Researcher: An arginine in a loop of the target, a Rhodocytophaga glyoxalase, meets both chains of this antibody Fv.

The target is: MSRDSQLLNVRPTLHIDSESALPEEQFQNQTLRPILKLQNDLLLVIFESFLAEKSIHFERLTAFQQRVSIENAIKKDLPVRHTLIGCIMGLLTKAEYETFLANRLAYNKRLTALIISRLTDQLVKAQ

The starting antibody is: VH: EVKLLESGGGLVKPGGSLKLSCTASGITISKNEMSWVRQIPEKRLEWVASILQLGFKNYPDSVAGRFTISRDNVRNILYLQMSSLRSEDTALYYCARSFEGGYWGQGTLVTVSS VL: DIVMTQAAFSNPVTLGTSASISCRSTKSLLSRSGKTQLYWYLQKPGQSPQLLIYQLSKLFSGVPNRFSSSGSGTDFTLRISRVEAEDVGVYYCAQGLDPSQTFGGGTKLEIK

A model of the two together, with the target as the first chain:
Amino acid sequence: MSRDSQLLNVRPTLHIDSESALPEEQFQNQTLRPILKLQNDLLLVIFESFLAEKSIHFERLTAFQQRVSIENAIKKDLPVRHTLIGCIMGLLTKAEYETFLANRLAYNKRLTALIISRLTDQLVKAQ
Amino acid sequence: EVKLLESGGGLVKPGGSLKLSCTASGITISKNEMSWVRQIPEKRLEWVASILQLGFKNYPDSVAGRFTISRDNVRNILYLQMSSLRSEDTALYYCARSFEGGYWGQGTLVTVSS
Amino acid sequence: DIVMTQAAFSNPVTLGTSASISCRSTKSLLSRSGKTQLYWYLQKPGQSPQLLIYQLSKLFSGVPNRFSSSGSGTDFTLRISRVEAEDVGVYYCAQGLDPSQTFGGGTKLEIK
């Protein structure tokens, strides 16, 4: 069984209405979101390890400060950004990677936003 | 060895302003959560400001809008700018490294009296 | 704010025996990382507070191992085995969970 077939087999099935006309949204919903769900626990561990390495006591931050910290880490801290993005891109098939490269700026922006949203929804405290 | 030394305390009238300084050696202020904590003699400890490694600042409601914590990372100095001072702000003010660091200065006395 | 509650005085103890000091919080101090953010300080007469114990049970550098601390998410106890004269002072618990720091009112250790 090929690498690409194995990667497709391990992904969760998401039931997202993707009757969108936009190819980028279809790729996001059919490819990126399933991989993000598959990798969810690892993304959390990577981010929590980043916090520990920086001696950031995340629970001592307000909800606003927590949100800003996640955004700044993903957008501006190159080592953690590359690790998190790499965890998702490393699970693309060769064809999916070619699709990504064909519109790299747009897909990088979408992936960055999806990672931020996923971490924020799970880590930022209410209120 | 870690040393924290506060200065800038004194007598000031209600409504006045005062700026406290804390010089640090043995630690880098910008790499630590730093706090100001005050104490009326033989009474409770009251936290009044923190500045975190990332530069976020936190204050209790009792001093929010009147006190500002800041730091000079080149000179390794922590500051507390106090304004609109009230008699209830009279206390010994400690500079402290928060959390596991546990280091406190010896305090500088601020007296707010007419 | 998380309120930290202590009795103002411990039961008087004889030198060389053990003492216990209690602290209660209005909210669990167990953080998302699995660490309990409870701190103990000693303020000896005329001195600034000094850290004894951090994150519930970890001894700060230079603190004798006759000090120990345990507890649940809201109820905490500092124990001092073989109390010495130098242990006299006021003991404060504090929480490090919230952005604000809150301290207990302090418990004065008394020697018979």

What surrounds that arginine?

Modeller: R60 forms a salt bridge with H:E33 and hydrogen bonds to the light chain's CDR3 backbone. H: and L: mark the heavy and light chains, each numbered sequentially; target residues have no prefix. The structures here are computed, so every effect on binding is a prediction, not a measurement.

Researcher: What does H:F99->K/L:P99->D do? Both CDR3 residues rest against R60, and the proline also touches T62 and hydrogen bonds to R60 through its backbone.

Modeller: The mutant ranks lower. It cannot be placed reliably, so its contacts are unknown. Putting charges in place of two nonpolar neighbours of R60 may be the cost.

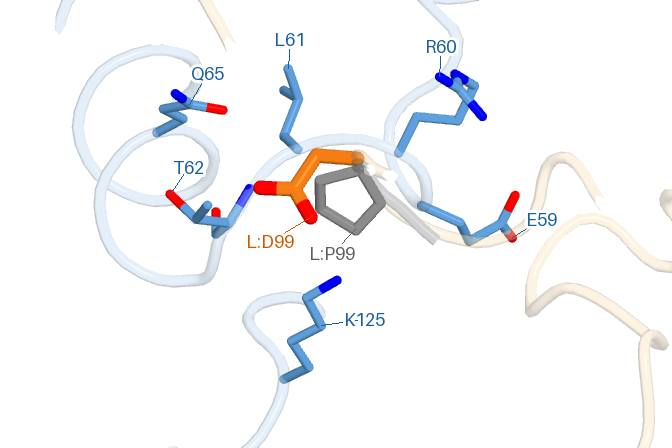
L:P99->D, overlaid on the earlier pose near R60 and T62, with the old side chain gray, the new orange and target residues blue. Throughout, dashed lines are the polar contacts of just the one model drawn; a bond that most other predictions lack is treated as absent in the text.

Researcher: And H:L52->F/L:R32->K? The CDR2 leucine contacts L61; the CDR1 arginine lies against L123 and hydrogen bonds to E59 and the Q122 backbone.

Modeller: It is a far better predicted binder and becomes the running best. H:F52 covers R60 as well as L61, while L:K32 keeps L123 and trades its old hydrogen bonds for one to the V124 backbone. H:S50 gains a bond to R60. An aromatic face suits arginine's flat guanidinium, though either substitution could be responsible.

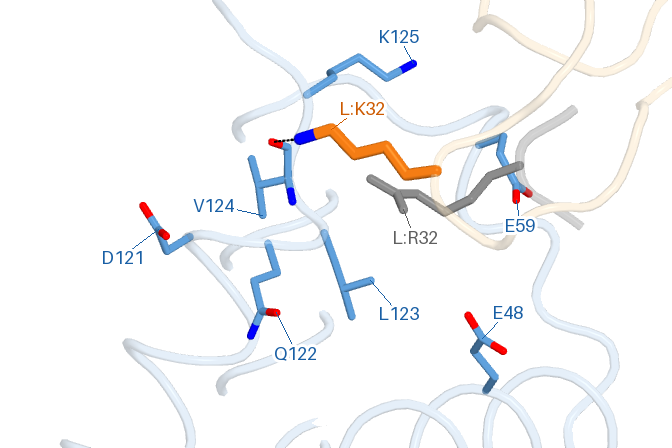
L:R32->K beside E59, Q122, L123 and V124.

Researcher: What about H:N32->G/H:S50->R? The CDR1 asparagine grazes S55, and the CDR2 serine makes that bond to R60.

Modeller: Predicted affinity decreases sharply. The glycine has no stable contact, and H:R50 puts positive charge beside R60, probably replacing a hydrogen bond with repulsion.

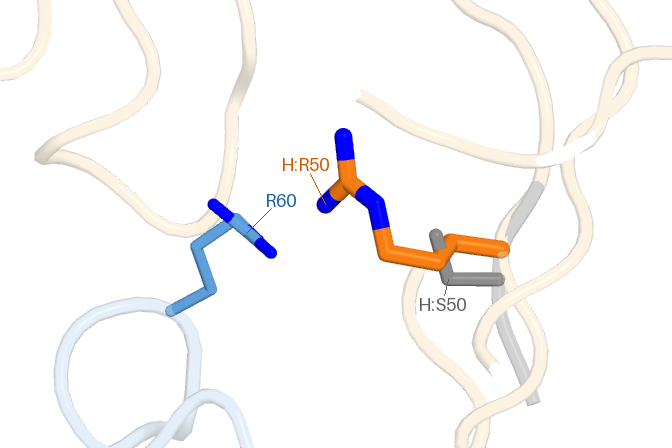
H:S50->R next to R60.

Researcher: In light CDR3, L:G96 brushes E59 and R60, and L:S100 brushes R60. How does L:G96->H/L:S100->H fare?

Modeller: It ranks worse. L:H96 makes a backbone hydrogen bond to R60, but L:H100 finds no lasting partner, and heavy-chain bonds to K54, H57 and R60 disappear. The added bulk may unsettle the fit.

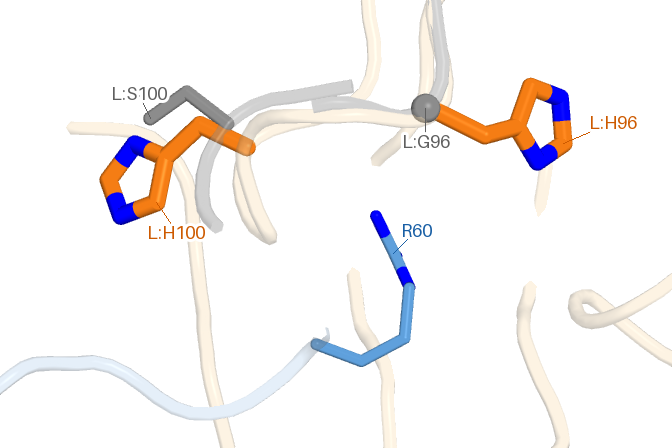
L:G96->H/L:S100->H near R60, with the old binder overlaid on the new pose.

Researcher: And H:S35->T/L:P99->V? The CDR1 serine only skims R60, while the proline still contacts R60 and T62.

Modeller: The pair is predicted to be beneficial and is carried forward. The threonine remains peripheral; the valine keeps the backbone bond to R60 and the packing on T62. A compact nonpolar side chain seems to suit that spot, but the contacts don't explain the gain.

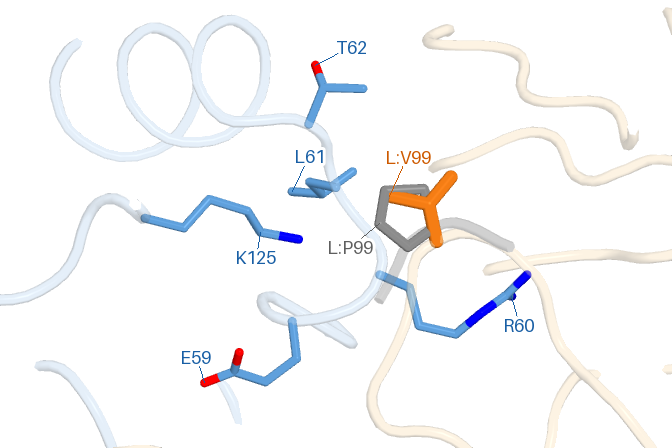
L:P99->V beside R60 and T62.

Researcher: What of H:F99->L alone? The ring now lies against H57 and R60.

Modeller: That ranks higher, giving a new running best. Leucine keeps both contacts, so aromaticity appears unnecessary here; a smaller nonpolar group may simply fit more comfortably.

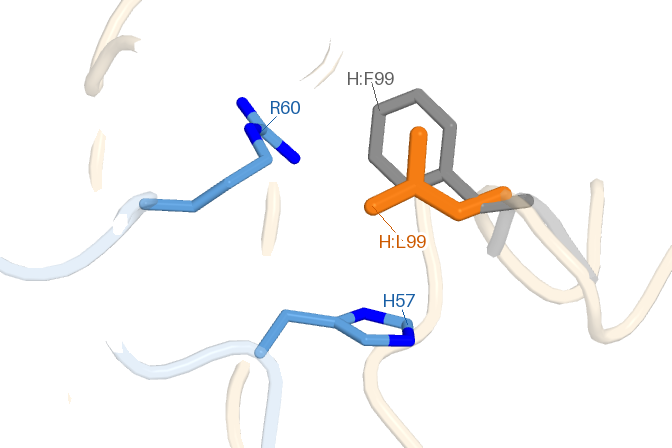
H:F99->L with H57 and R60.

Researcher: How about H:N32->Y/H:N58->E? H:N32 is at the edge of S55; H:N58, in CDR2, hydrogen bonds to Q65 and the R60 backbone.

Modeller: The change is predicted to be neutral, so the running best stands. Tyrosine settles against S55. Glutamate keeps Q65 but, lacking an amide donor, loses the backbone bond. Gain and loss may cancel.

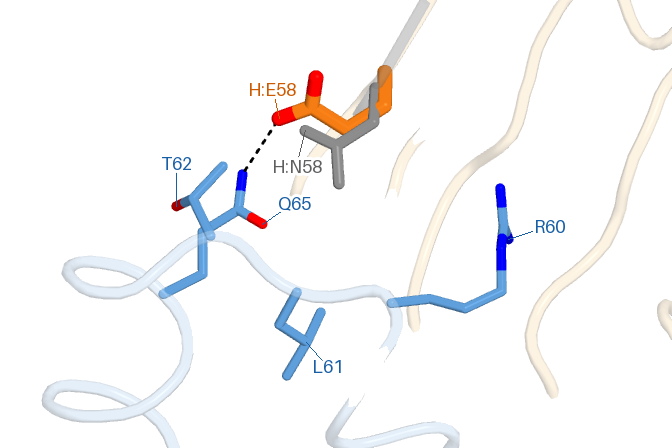
H:N58->E near R60 and Q65.

Researcher: And H:S98->A/L:L97->W, in the CDR3 loops? The serine lightly touches H57 and R60, the leucine E59.

Modeller: This mutant ranks much lower. Alanine only grazes H57, and tryptophan merely skims E59, R60 and K125. The light chain gains hydrogen bonds, but H:S50 and H:Q53 lose their bonds to R60 and K54. Perhaps the large ring shifts the fit without finding a pocket.

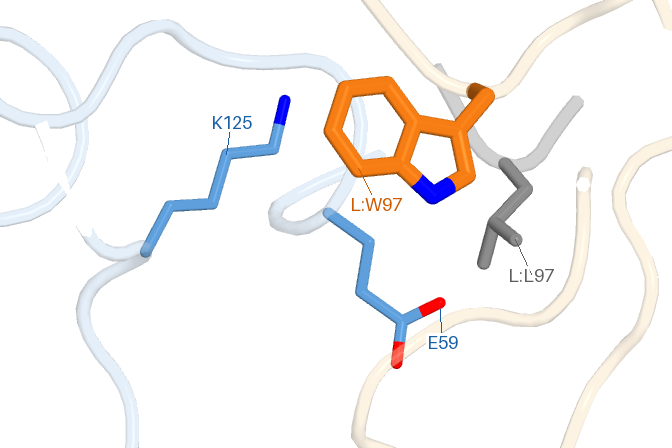
L:L97->W near E59 and K125.

Researcher: What happens with H:S98->R/L:S100->R? Both serines sit at the fringe of R60.

Modeller: It is a much poorer predicted binder. H:R98 brings like charge close to R60, L:R100 holds no consistent contact, and the pose moves. H:E100 gains a salt bridge to R60, but H:S50 and H:F52 lose their hold on it. Repulsion plausibly contributes, though both mutants replacing H:S98 fare badly, so the serine itself may matter.

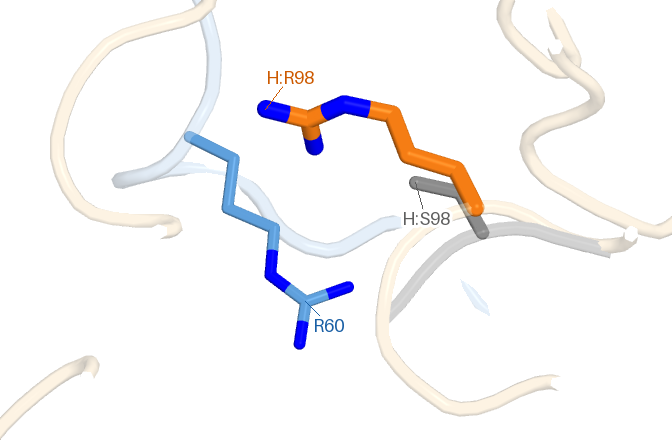
H:S98->R beside R60, with the old binder overlaid on the new pose.

Researcher: H:F56, in CDR2, lies on the helix residues Q65 and V68. What does H:F56->V give?

Modeller: A steep decrease in predicted affinity. Valine reaches Q65 but not V68, and H:S50 and H:F52 again let go of R60. The phenyl ring's particular fit on this helix may steady the whole loop.

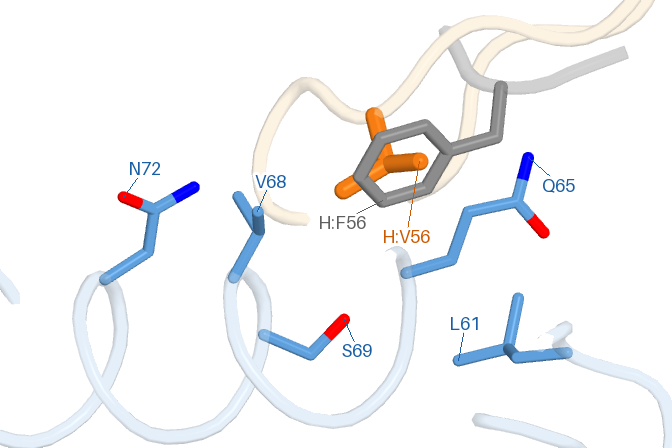
H:F56->V facing Q65 and V68.

Researcher: And H:K57->S/L:Q37->H? The CDR2 lysine just reaches Q65, and the CDR1 glutamine just reaches E59.

Modeller: The ranking is about the same, and neither is kept. Both replacements stay marginal, which probably explains the tolerance, although L:S31 loses a bond to E59 and L:K32 slips off L123.

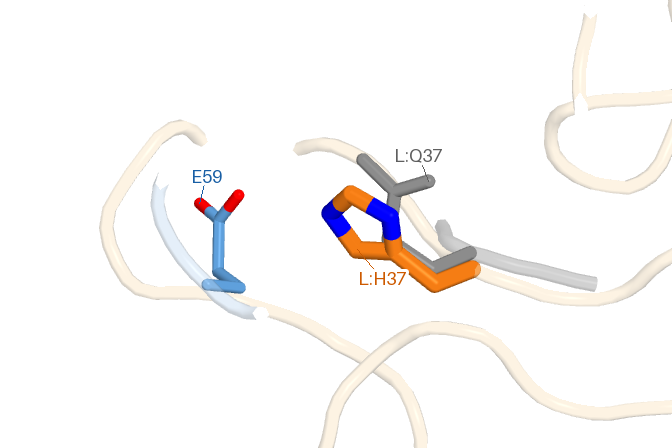
L:Q37->H near E59.

Researcher: What about L:Q101->K? This CDR3 glutamine makes only faint contact with R60.

Modeller: It is predicted to be strongly deleterious. Lysine places positive charge near R60, and packing on H57, L123 and E48 is lost elsewhere. Since this is a single substitution, it is good evidence for repulsion.

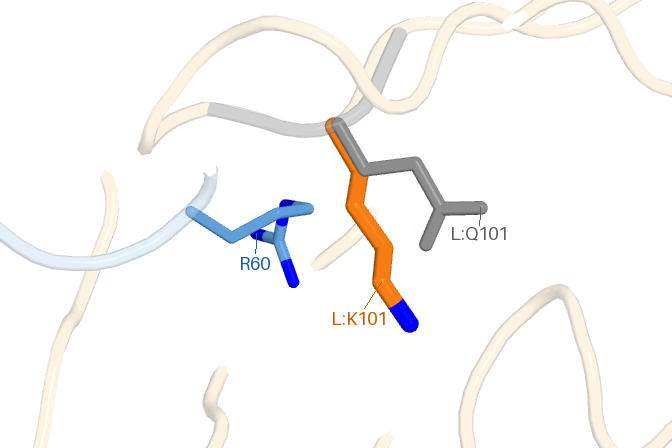
L:Q101->K next to R60.

Researcher: And H:F56->S/H:R97->K? The ring covers Q65 and V68, while the CDR3 arginine brushes S55.

Modeller: The mutant ranks far worse. Serine retains only Q65, lysine has no dependable contact, and H:L54 leaves S69. That echoes the valine result, though the lysine may share the cost.

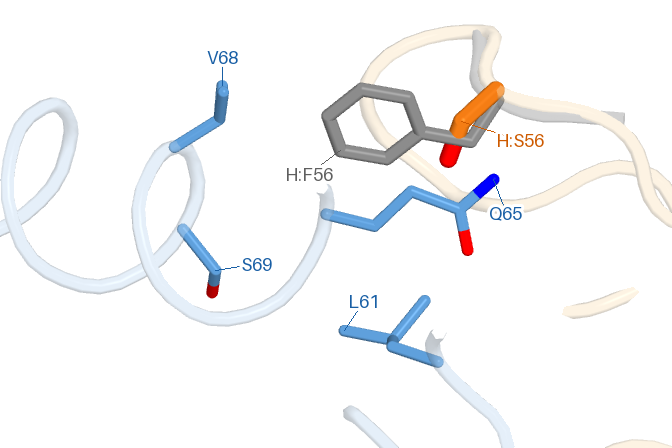
H:F56->S facing Q65, V68 and S69.

Researcher: What about H:F56->Y, at that same contact with Q65 and V68?

Modeller: Predicted affinity decreases greatly. Tyrosine keeps both contacts, yet H:L54 loses S69 and H:N58 loses its bond to the R60 backbone. Touching V68 is evidently not enough; the hydroxyl may be too bulky or polar for the space.

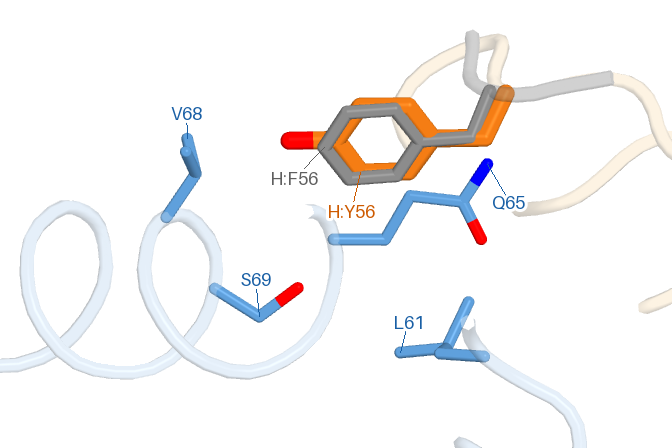
H:F56->Y against Q65 and V68.

Researcher: Which design is best overall?

Modeller: The one carrying H:S35->T/H:L52->F/H:F99->L/L:R32->K/L:P99->V. It ranks far higher than the start, and its interface is predicted with confidence.

Its sequence is: VH: EVKLLESGGGLVKPGGSLKLSCTASGITISKNEMTWVRQIPEKRLEWVASIFQLGFKNYPDSVAGRFTISRDNVRNILYLQMSSLRSEDTALYYCARSLEGGYWGQGTLVTVSS VL: DIVMTQAAFSNPVTLGTSASISCRSTKSLLSKSGKTQLYWYLQKPGQSPQLLIYQLSKLFSGVPNRFSSSGSGTDFTLRISRVEAEDVGVYYCAQGLDVSQTFGGGTKLEIK

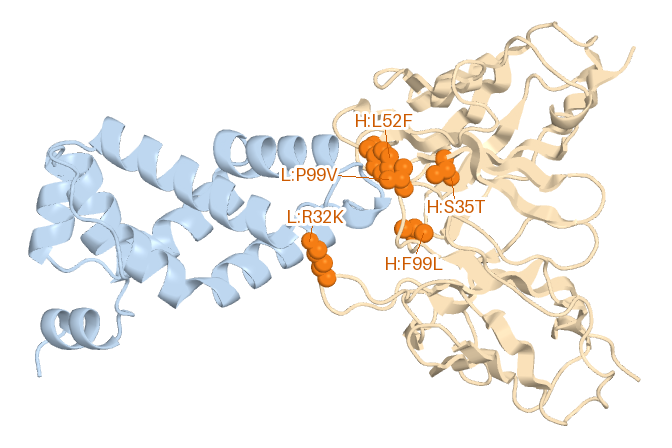
The final complex, with the target pale blue, the binder pale orange and side chains that differ from the start as orange spheres.

Researcher: So what does this target want?

Modeller: The predictions favor enclosing R60 with an acid at H:E33, a small hydroxyl at H:S50, an aromatic ring at H:F52, nonpolar packing from H:L99, and backbone hydrogen bonds from L:D98 and L:V99, the valine also covering T62. On the helix, they favor phenylalanine specifically at H:F56, flanked by H:L54 against S69 and N72 and the H:N58 amide bonding to Q65. Polar side chains complete the rim: H:Q53 to the K54 and S55 backbone, H:E100 to H57, and L:S31 to E59, with L:K32 resting on L123. They disfavor added positive charge near R60, smaller or more polar replacements for H:F56 and, less certainly, bulky additions to light CDR3.